How can a small protein grip a surface where greasy side chains lie among charged groups and exposed backbone? It has to cover the nonpolar parts without stranding polar atoms that would otherwise bond with water. That is the problem at this site, made of helix, strand and loop, on the ABC-type transport auxiliary lipoprotein component domain-containing protein from Methylocucumis oryzae.

The target sequence is: MSGCAGTPATHFYQLSVLTKPKTGFAPRTEPLRIGVGPLALAAVLQREQIVTKEHDNHVAIAEFHHWAEPLQDGLLQVITHNLANIQPEFEFYRYAWSAYGSVDYKIIIDITRLDAVLGQHADLEASWVIMNEAKHQPVLSQRTKLSVPLASDNYLDLVACYNELLVKLTEQIAVSLGFLIHK

The starting design, a 63-residue minibinder, is: MPDFTREQAIFLARYYIELTSETADQIIEQKGDKLSDEEKEEIKRRGEKYGSERAEAIMARAQ

Here is the predicted structure of the unmutated complex.
């Protein structure tokens, strides 16, 4: 028997775009170009290990449950894809988009909270700003707070909750884009 | 374009009407005293218009 019998395997997790009914308007002939990012992430989350909470001031860092890629990159990629799925009438470009040319609007995102209490709930808090790039002016500055139940202790369910929270965040951003700039 | 059953379309249309209404309310709440009564009404009107248009687009794809 190898010495590995006493050492748990490390599991790697990835955020994903959830399959949702496509409810957006048809793509336009000359769609507006929307930059997504930059995205800021709280320092405690800038690590390979999944971070959870036992209590308000007790942060747990999972030794054997890791993000497969930097969480900041996964968040930005999933949010960008979610937006494109929700609002195919626009074209969305992930930060850094300078190589793709200019954008008409950009969405600056600050993820201030993304944590889970295993067996209870998962929570997301974000501040985000839609900027009009041509006018150099904010269109909207908002704060979103979301929670979903997490009925289990396993990390696969934690990631599923995070994917759901990201859809909900993205829906709020998409709707705000829609009625503020859609004519 | 994806097909919806009539029941799915009604649910999704209602969902987006409620989501846009809630989002408009949150914008008004968070901006608070920075908005005139006219600006608040315009935000509500835009939200209702967008929600209705999206709901109509969803219902048009119902079976």

Every structure and effect on binding described here comes from computation, not experiment. Each round makes replacements in the binder's parent sequence, meaning the best design so far.

Q: Is the Y16G, T23V, G47E variant predicted to hold the target more tightly?

A: Seemingly not; its grip loosens greatly, and the parent sequence stays. In the parent, binder Y16 hydrogen-bonds to target T23 and covers target V175, binder T23 meets target V175 and F179, and binder G47 just grazes F179. The variant cannot be placed reliably. Removing a ring and putting a charge beside a phenylalanine could both hurt, but their effects cannot be separated.

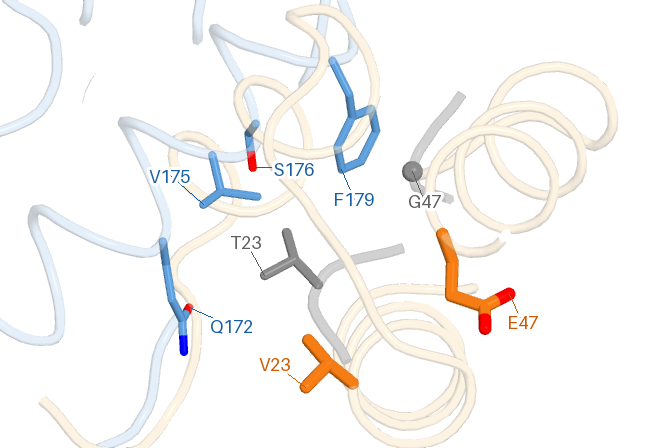
T23V and G47E, laid onto the parent's pose near target V175, S176 and F179, with old side chains gray, new ones orange and target residues blue. Dashes in these pictures mark polar contacts in a single prediction; the discussion ignores those that don't recur across predictions.

Q: How should the A57E variant rank against the parent sequence in predicted binding?

A: Far below it, so it is dropped. Binder A57, on the second helix, rests against target F25. With glutamate there, no dependable complex emerges. A longer, charged side chain probably fits poorly against this aromatic ring.

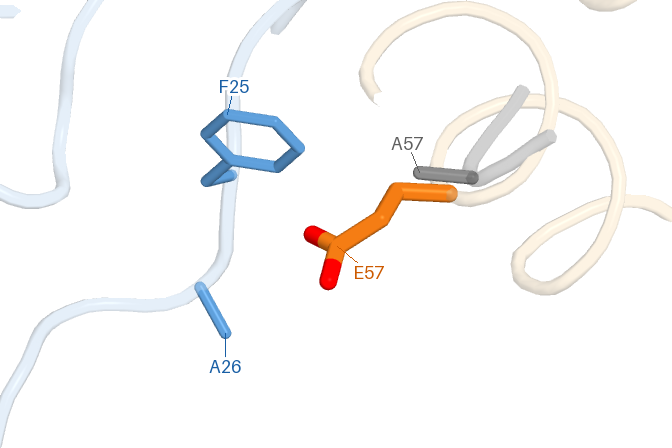
A57E beside target F25 and A26.

Q: Is Y15R expected to weaken binding?

A: Yes, it is, and the parent sequence keeps its place. Binder Y15, on the first helix, lies against target E171 and hydrogen-bonds to it. Arginine forms a salt bridge with E171 but comes near the like charge of target K168, and binder Y50 loses touch with target F25. In this setting, those costs may outweigh the new charge pair.

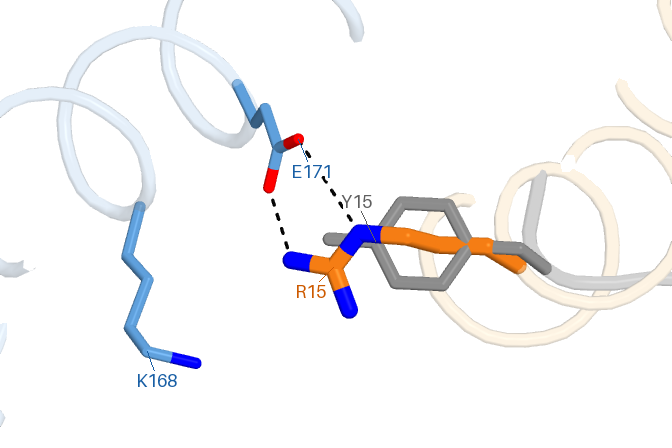
Y15R with target K168 and E171.

Q: What happens to modelled binding in the E18K, L19I, T20V variant?

A: It likely goes up, and all three replacements enter the parent sequence. Binder I19 keeps leucine's contacts with target E171 and V175 and adds Q172. At binder position 20, threonine touched target V175, whereas valine meets F179. Trading a hydroxyl for a methyl plausibly suits this greasy patch. Position 18 has no lasting target contact with either side chain, and no replacement can take sole credit.

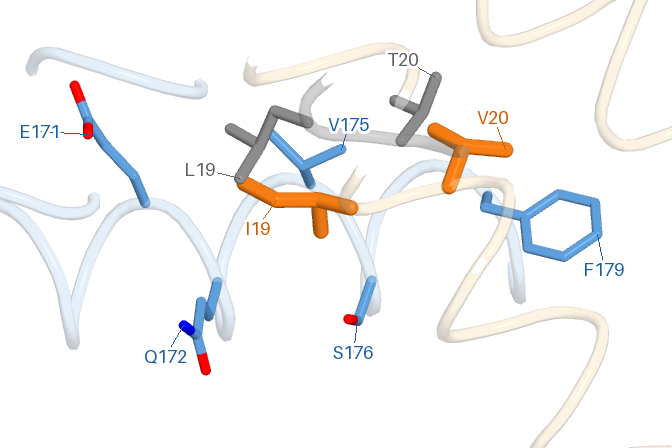
L19I and T20V with target E171, Q172, V175 and F179.

Q: Made in this new parent sequence, is Y15R predicted to tighten the hold on the target?

A: Seemingly yes, and it is carried forward. Here the binder's tyrosine only leans on target E171, without a hydrogen bond. Arginine makes the salt bridge to E171, lies along target K168 and hydrogen-bonds to its backbone. The same replacement has thus given opposite results. Possibly the neighboring changes let arginine settle better, while the tyrosine has less to lose.

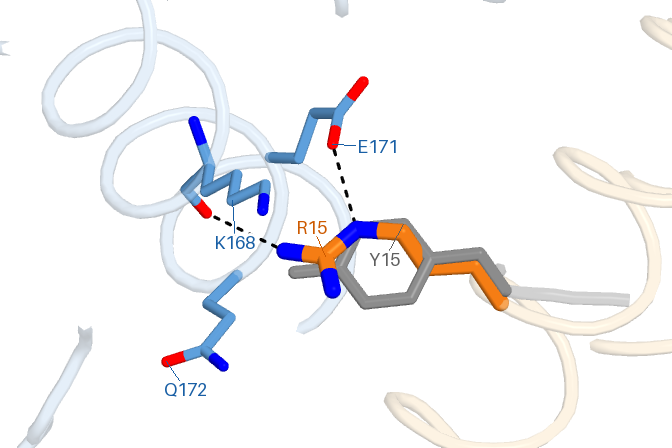
Y15R with target K168, E171 and Q172.

Q: Where should the I19L, I27V, R54L variant rank in predicted binding?

A: About level with the parent sequence, which is retained. Binder L19 meets the same target residues as isoleucine, while V27 only brushes the F179 and L180 that I27 covered. Binder L54 stays against target F25 but gives up arginine's hydrogen bonds to target Q87 and the backbone of T23 and I86. Gains elsewhere may compensate, as binder Y16 now touches target I86 and hydrogen-bonds to E171.

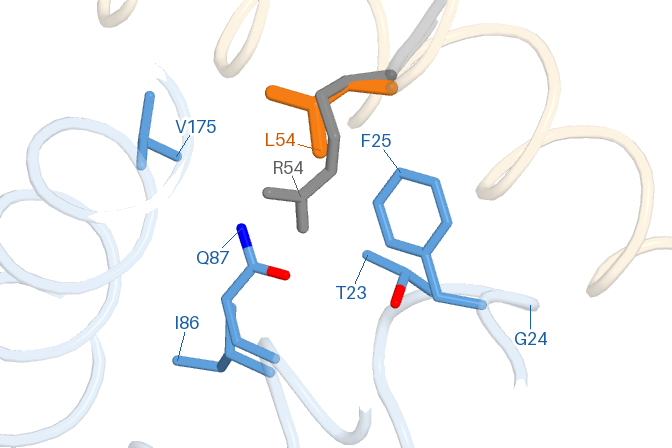
R54L with target T23, F25, I86 and Q87.

Q: Are D3F, F4V and R46F together expected to weaken binding?

A: Yes, severely, and none is kept. In the binder's opening loop, D3 touches target P21 and F4 touches target P21 and T23. Afterwards F3 has no stable partner and V4 reaches only P21. Binder F46 contacts target F179, H182 and K183, but cannot make arginine's hydrogen bond to the F179 backbone. The added ring contacts apparently do not repay the losses.

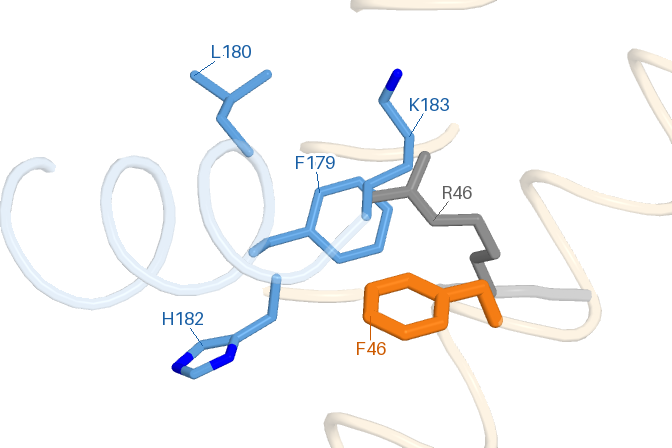
R46F with target F179, H182 and K183.

Q: What happens to predicted binding with F4K, Y16K and I27V?

A: It likely falls steeply, leaving the parent sequence unchanged. Binder K4 loses the ring's contacts with target P21 and T23. Binder K16 still touches target V175, but loses tyrosine's hydrogen bond to target T23 and sits near the positive target K22. Binder V27 merely skims target L140 and L180. Since I27V also appeared in a variant that held level, the lysines are the likelier culprits.

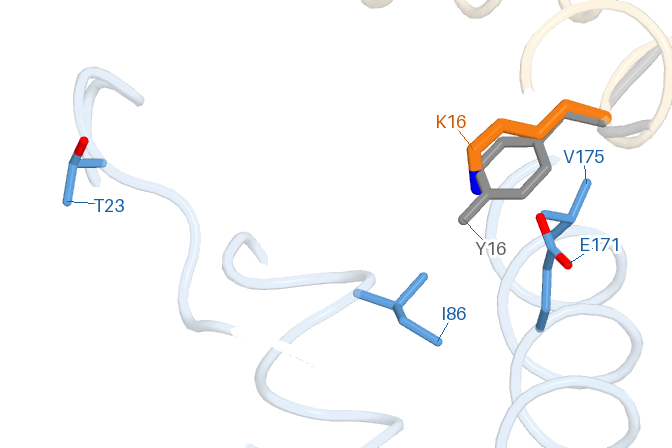
Y16K with target T23, E171 and V175.

Q: Does the modelled A13K, I27L, G47A variant hold the target more tightly?

A: Seemingly yes, and it becomes the parent sequence. At binder position 27, isoleucine met target F179 and L180, while leucine meets L140 and L180. Binder A47 sits against target F179, which glycine scarcely reached, and alanine generally favors a helix too. Position 13 makes no persistent target contact before or after. Snugger nonpolar packing is a reasonable explanation, though no replacement is tested alone.

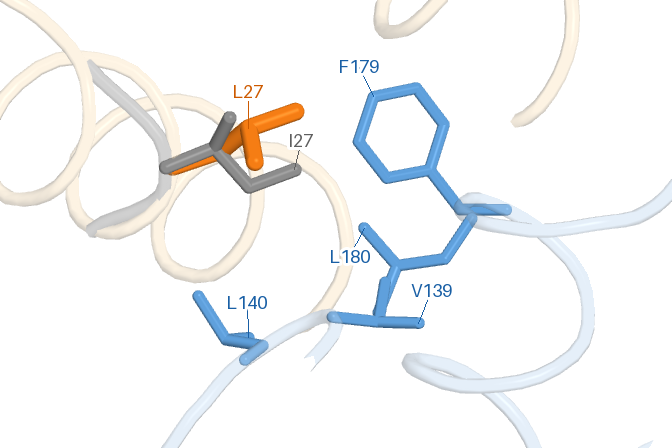
I27L with target L140, F179 and L180.

Q: How should R54D rank against the parent sequence in computed binding?

A: Far below it, so arginine stays. Binder R54 lies against target F25 and hydrogen-bonds to target T23, Q87 and the I86 backbone. The aspartate variant has no trustworthy placement. Leucine was tolerated here alongside other changes, so lost hydrogen bonds alone seem an insufficient reason. Aspartate is also short and negative, poorly suited to covering a ring or facing backbone oxygens.

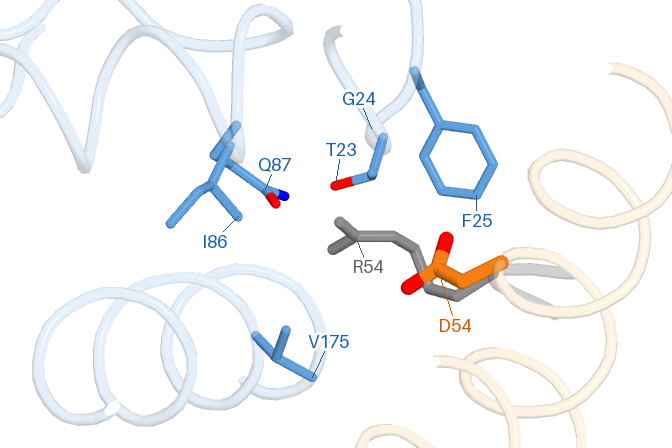
R54D, laid onto the parent's pose, with target T23, F25, I86 and Q87.

Q: Is the combination V20F, Q26W, E53D predicted to weaken binding?

A: Yes, greatly, and it is set aside. In the parent sequence, binder V20 contacts target F179, binder Q26 lightly brushes target L140 and Q142, and binder E53 lies against target F25. The variant's position on the target is uncertain. The large rings may crowd the interface, and aspartate may fall short of F25, but these remain guesses.

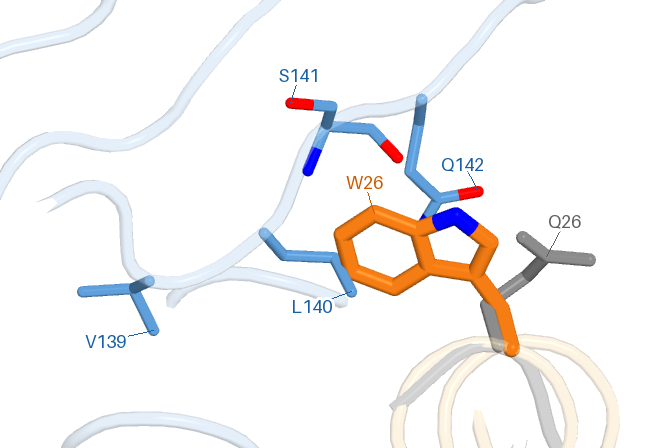
Q26W, laid onto the parent's pose, with target L140, S141 and Q142.

Q: What happens to expected binding in the V20D, Q30V, R46Y variant?

A: It likely drops sharply, so the parent sequence stands. No reliable structure shows the new contacts. Aspartate would put a charge where binder V20 meets target F179. Valine's side chain cannot reproduce the hydrogen bond from binder Q30 to the target S141 backbone, and tyrosine may miss the one from binder R46 to the F179 backbone. Any of these could contribute.

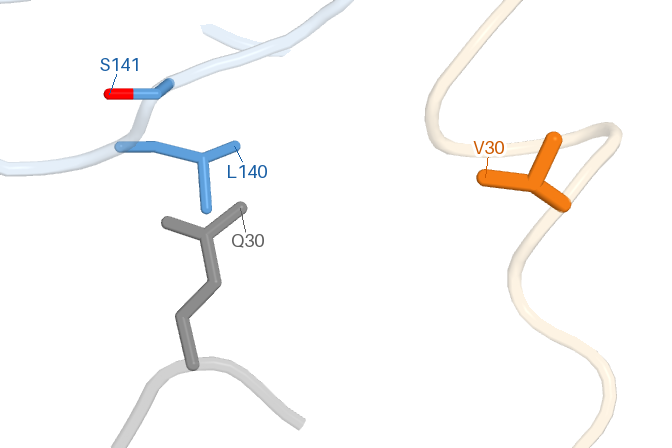
Q30V, laid onto the parent's pose, with target L140 and S141.

Q: Is the A47Y variant predicted to grip the target more tightly?

A: Seemingly not; its grip loosens a great deal, and alanine is kept. Binder A47 touches target F179. Tyrosine reaches target V175 as well, but the binder shifts: its D3 leaves target P21, its F4 leaves target T23, and its R15 loses the bond to the target K168 backbone. The ring seems too large for this space, gaining local contact at the expense of the overall fit.

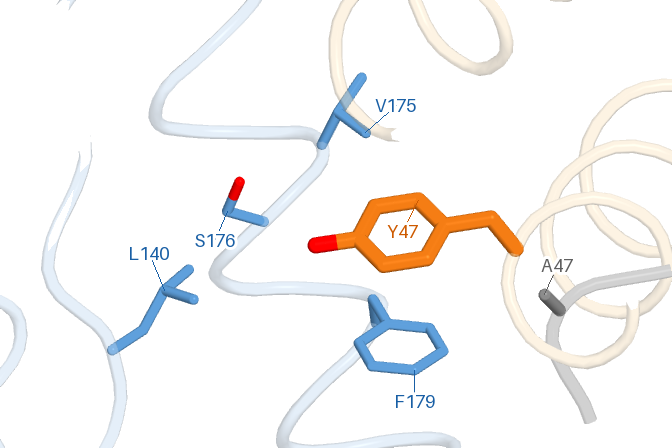
A47Y with target V175, S176 and F179.

Q: Where should D3E, L27A and R61D together place the design in predicted binding?

A: Well below the parent sequence, by a large margin, and they are discarded. In the parent, binder D3 touches target P21, binder L27 meets target L140 and L180, and binder R61 lies along target K22 and hydrogen-bonds to its backbone. The variant yields no convincing arrangement. Alanine probably leaves the target leucines uncovered, and aspartate cannot donate arginine's hydrogen bond, though neither effect is isolated.

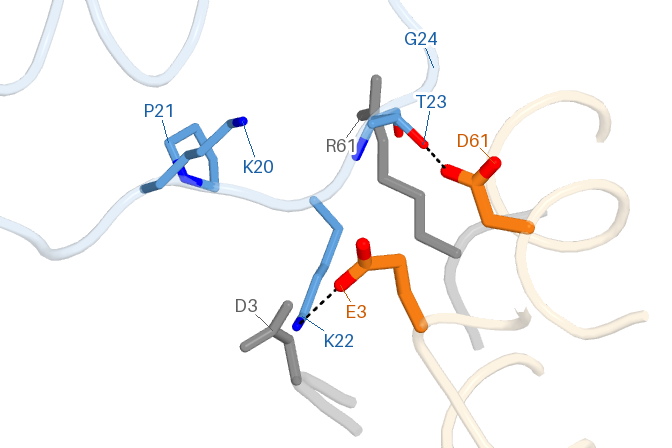
R61D and D3E with target P21, K22 and T23.

Q: Should A24W, R46M and Y50I be expected to weaken binding?

A: Yes, drastically, so none is carried forward. Binder A24, R46 and Y50 all touch target F179, and Y50 also meets target F25, G178 and H182 and hydrogen-bonds to Q87. How the variant would sit is unresolved. Tryptophan may overfill alanine's space, while methionine and isoleucine lack the polar tips of the residues they replace.

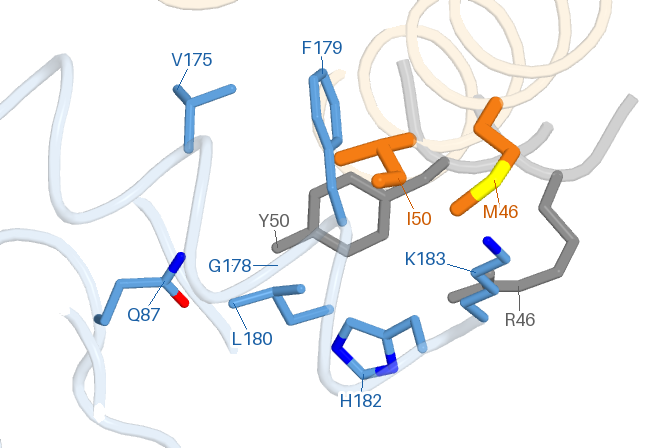
Y50I and R46M with target Q87, G178, F179 and H182.

Q: What happens to computed binding in the R54F variant?

A: It likely goes down, and the parent sequence is kept. Binder F54 contacts target G24, F25, Q87 and V175 but makes none of arginine's hydrogen bonds. Binder Y16 and R15 also lose their bonds to target T23 and the K168 backbone. Covering F25 may explain why phenylalanine and leucine fare better than aspartate, yet neither variant beats its arginine parent.

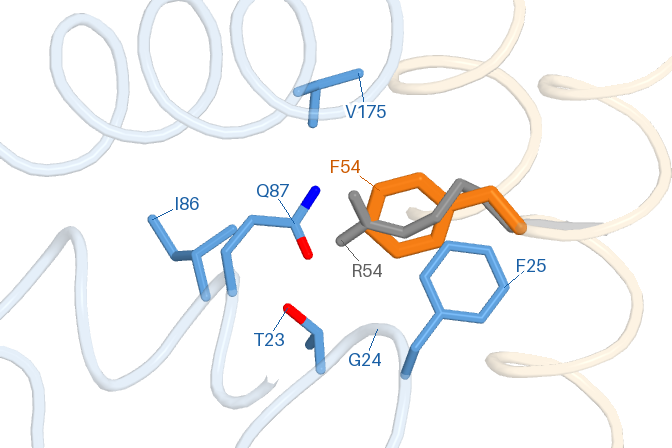
R54F with target G24, F25, Q87 and V175.

The best design overall carries A13K, Y15R, E18K, L19I, T20V, I27L and G47A. It is predicted to bind far better than the starting design, and its interface is modelled with confidence.

Its sequence is: MPDFTREQAIFLKRRYIKIVSETADQLIEQKGDKLSDEEKEEIKRRAEKYGSERAEAIMARAQ

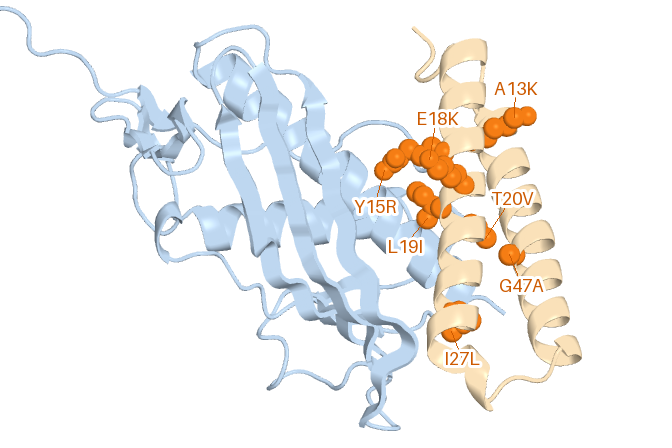
The whole final complex, with the target pale blue, the binder pale orange and side chains that differ from the start as orange spheres.

What does this target want from a binder? The predictions favor compact nonpolar side chains over target V175, F179, L140 and L180: isoleucine or leucine at binder position 19, valine at 20, leucine at 27 and alanine at 24 and 47. They favor keeping aromatic rings at binder positions 4, 16 and 50, which between them cover target P21, T23, V175, F25 and F179, although these were changed only in groups.

Around that core, the best model uses long hydrogen-bond donors: binder Q30, R46, R54 and R61 all reach target backbone. Arginine at binder position 15 pairs with target E171, but is favored only once positions 18 to 20 have changed. The clearest things to avoid are acidic side chains at binder positions 54 and 57, beside target F25, and a bulky ring at 47. Variants with large rings at 20 or 24, or a charge at 20, also fare poorly in the predictions, though other replacements may share the blame.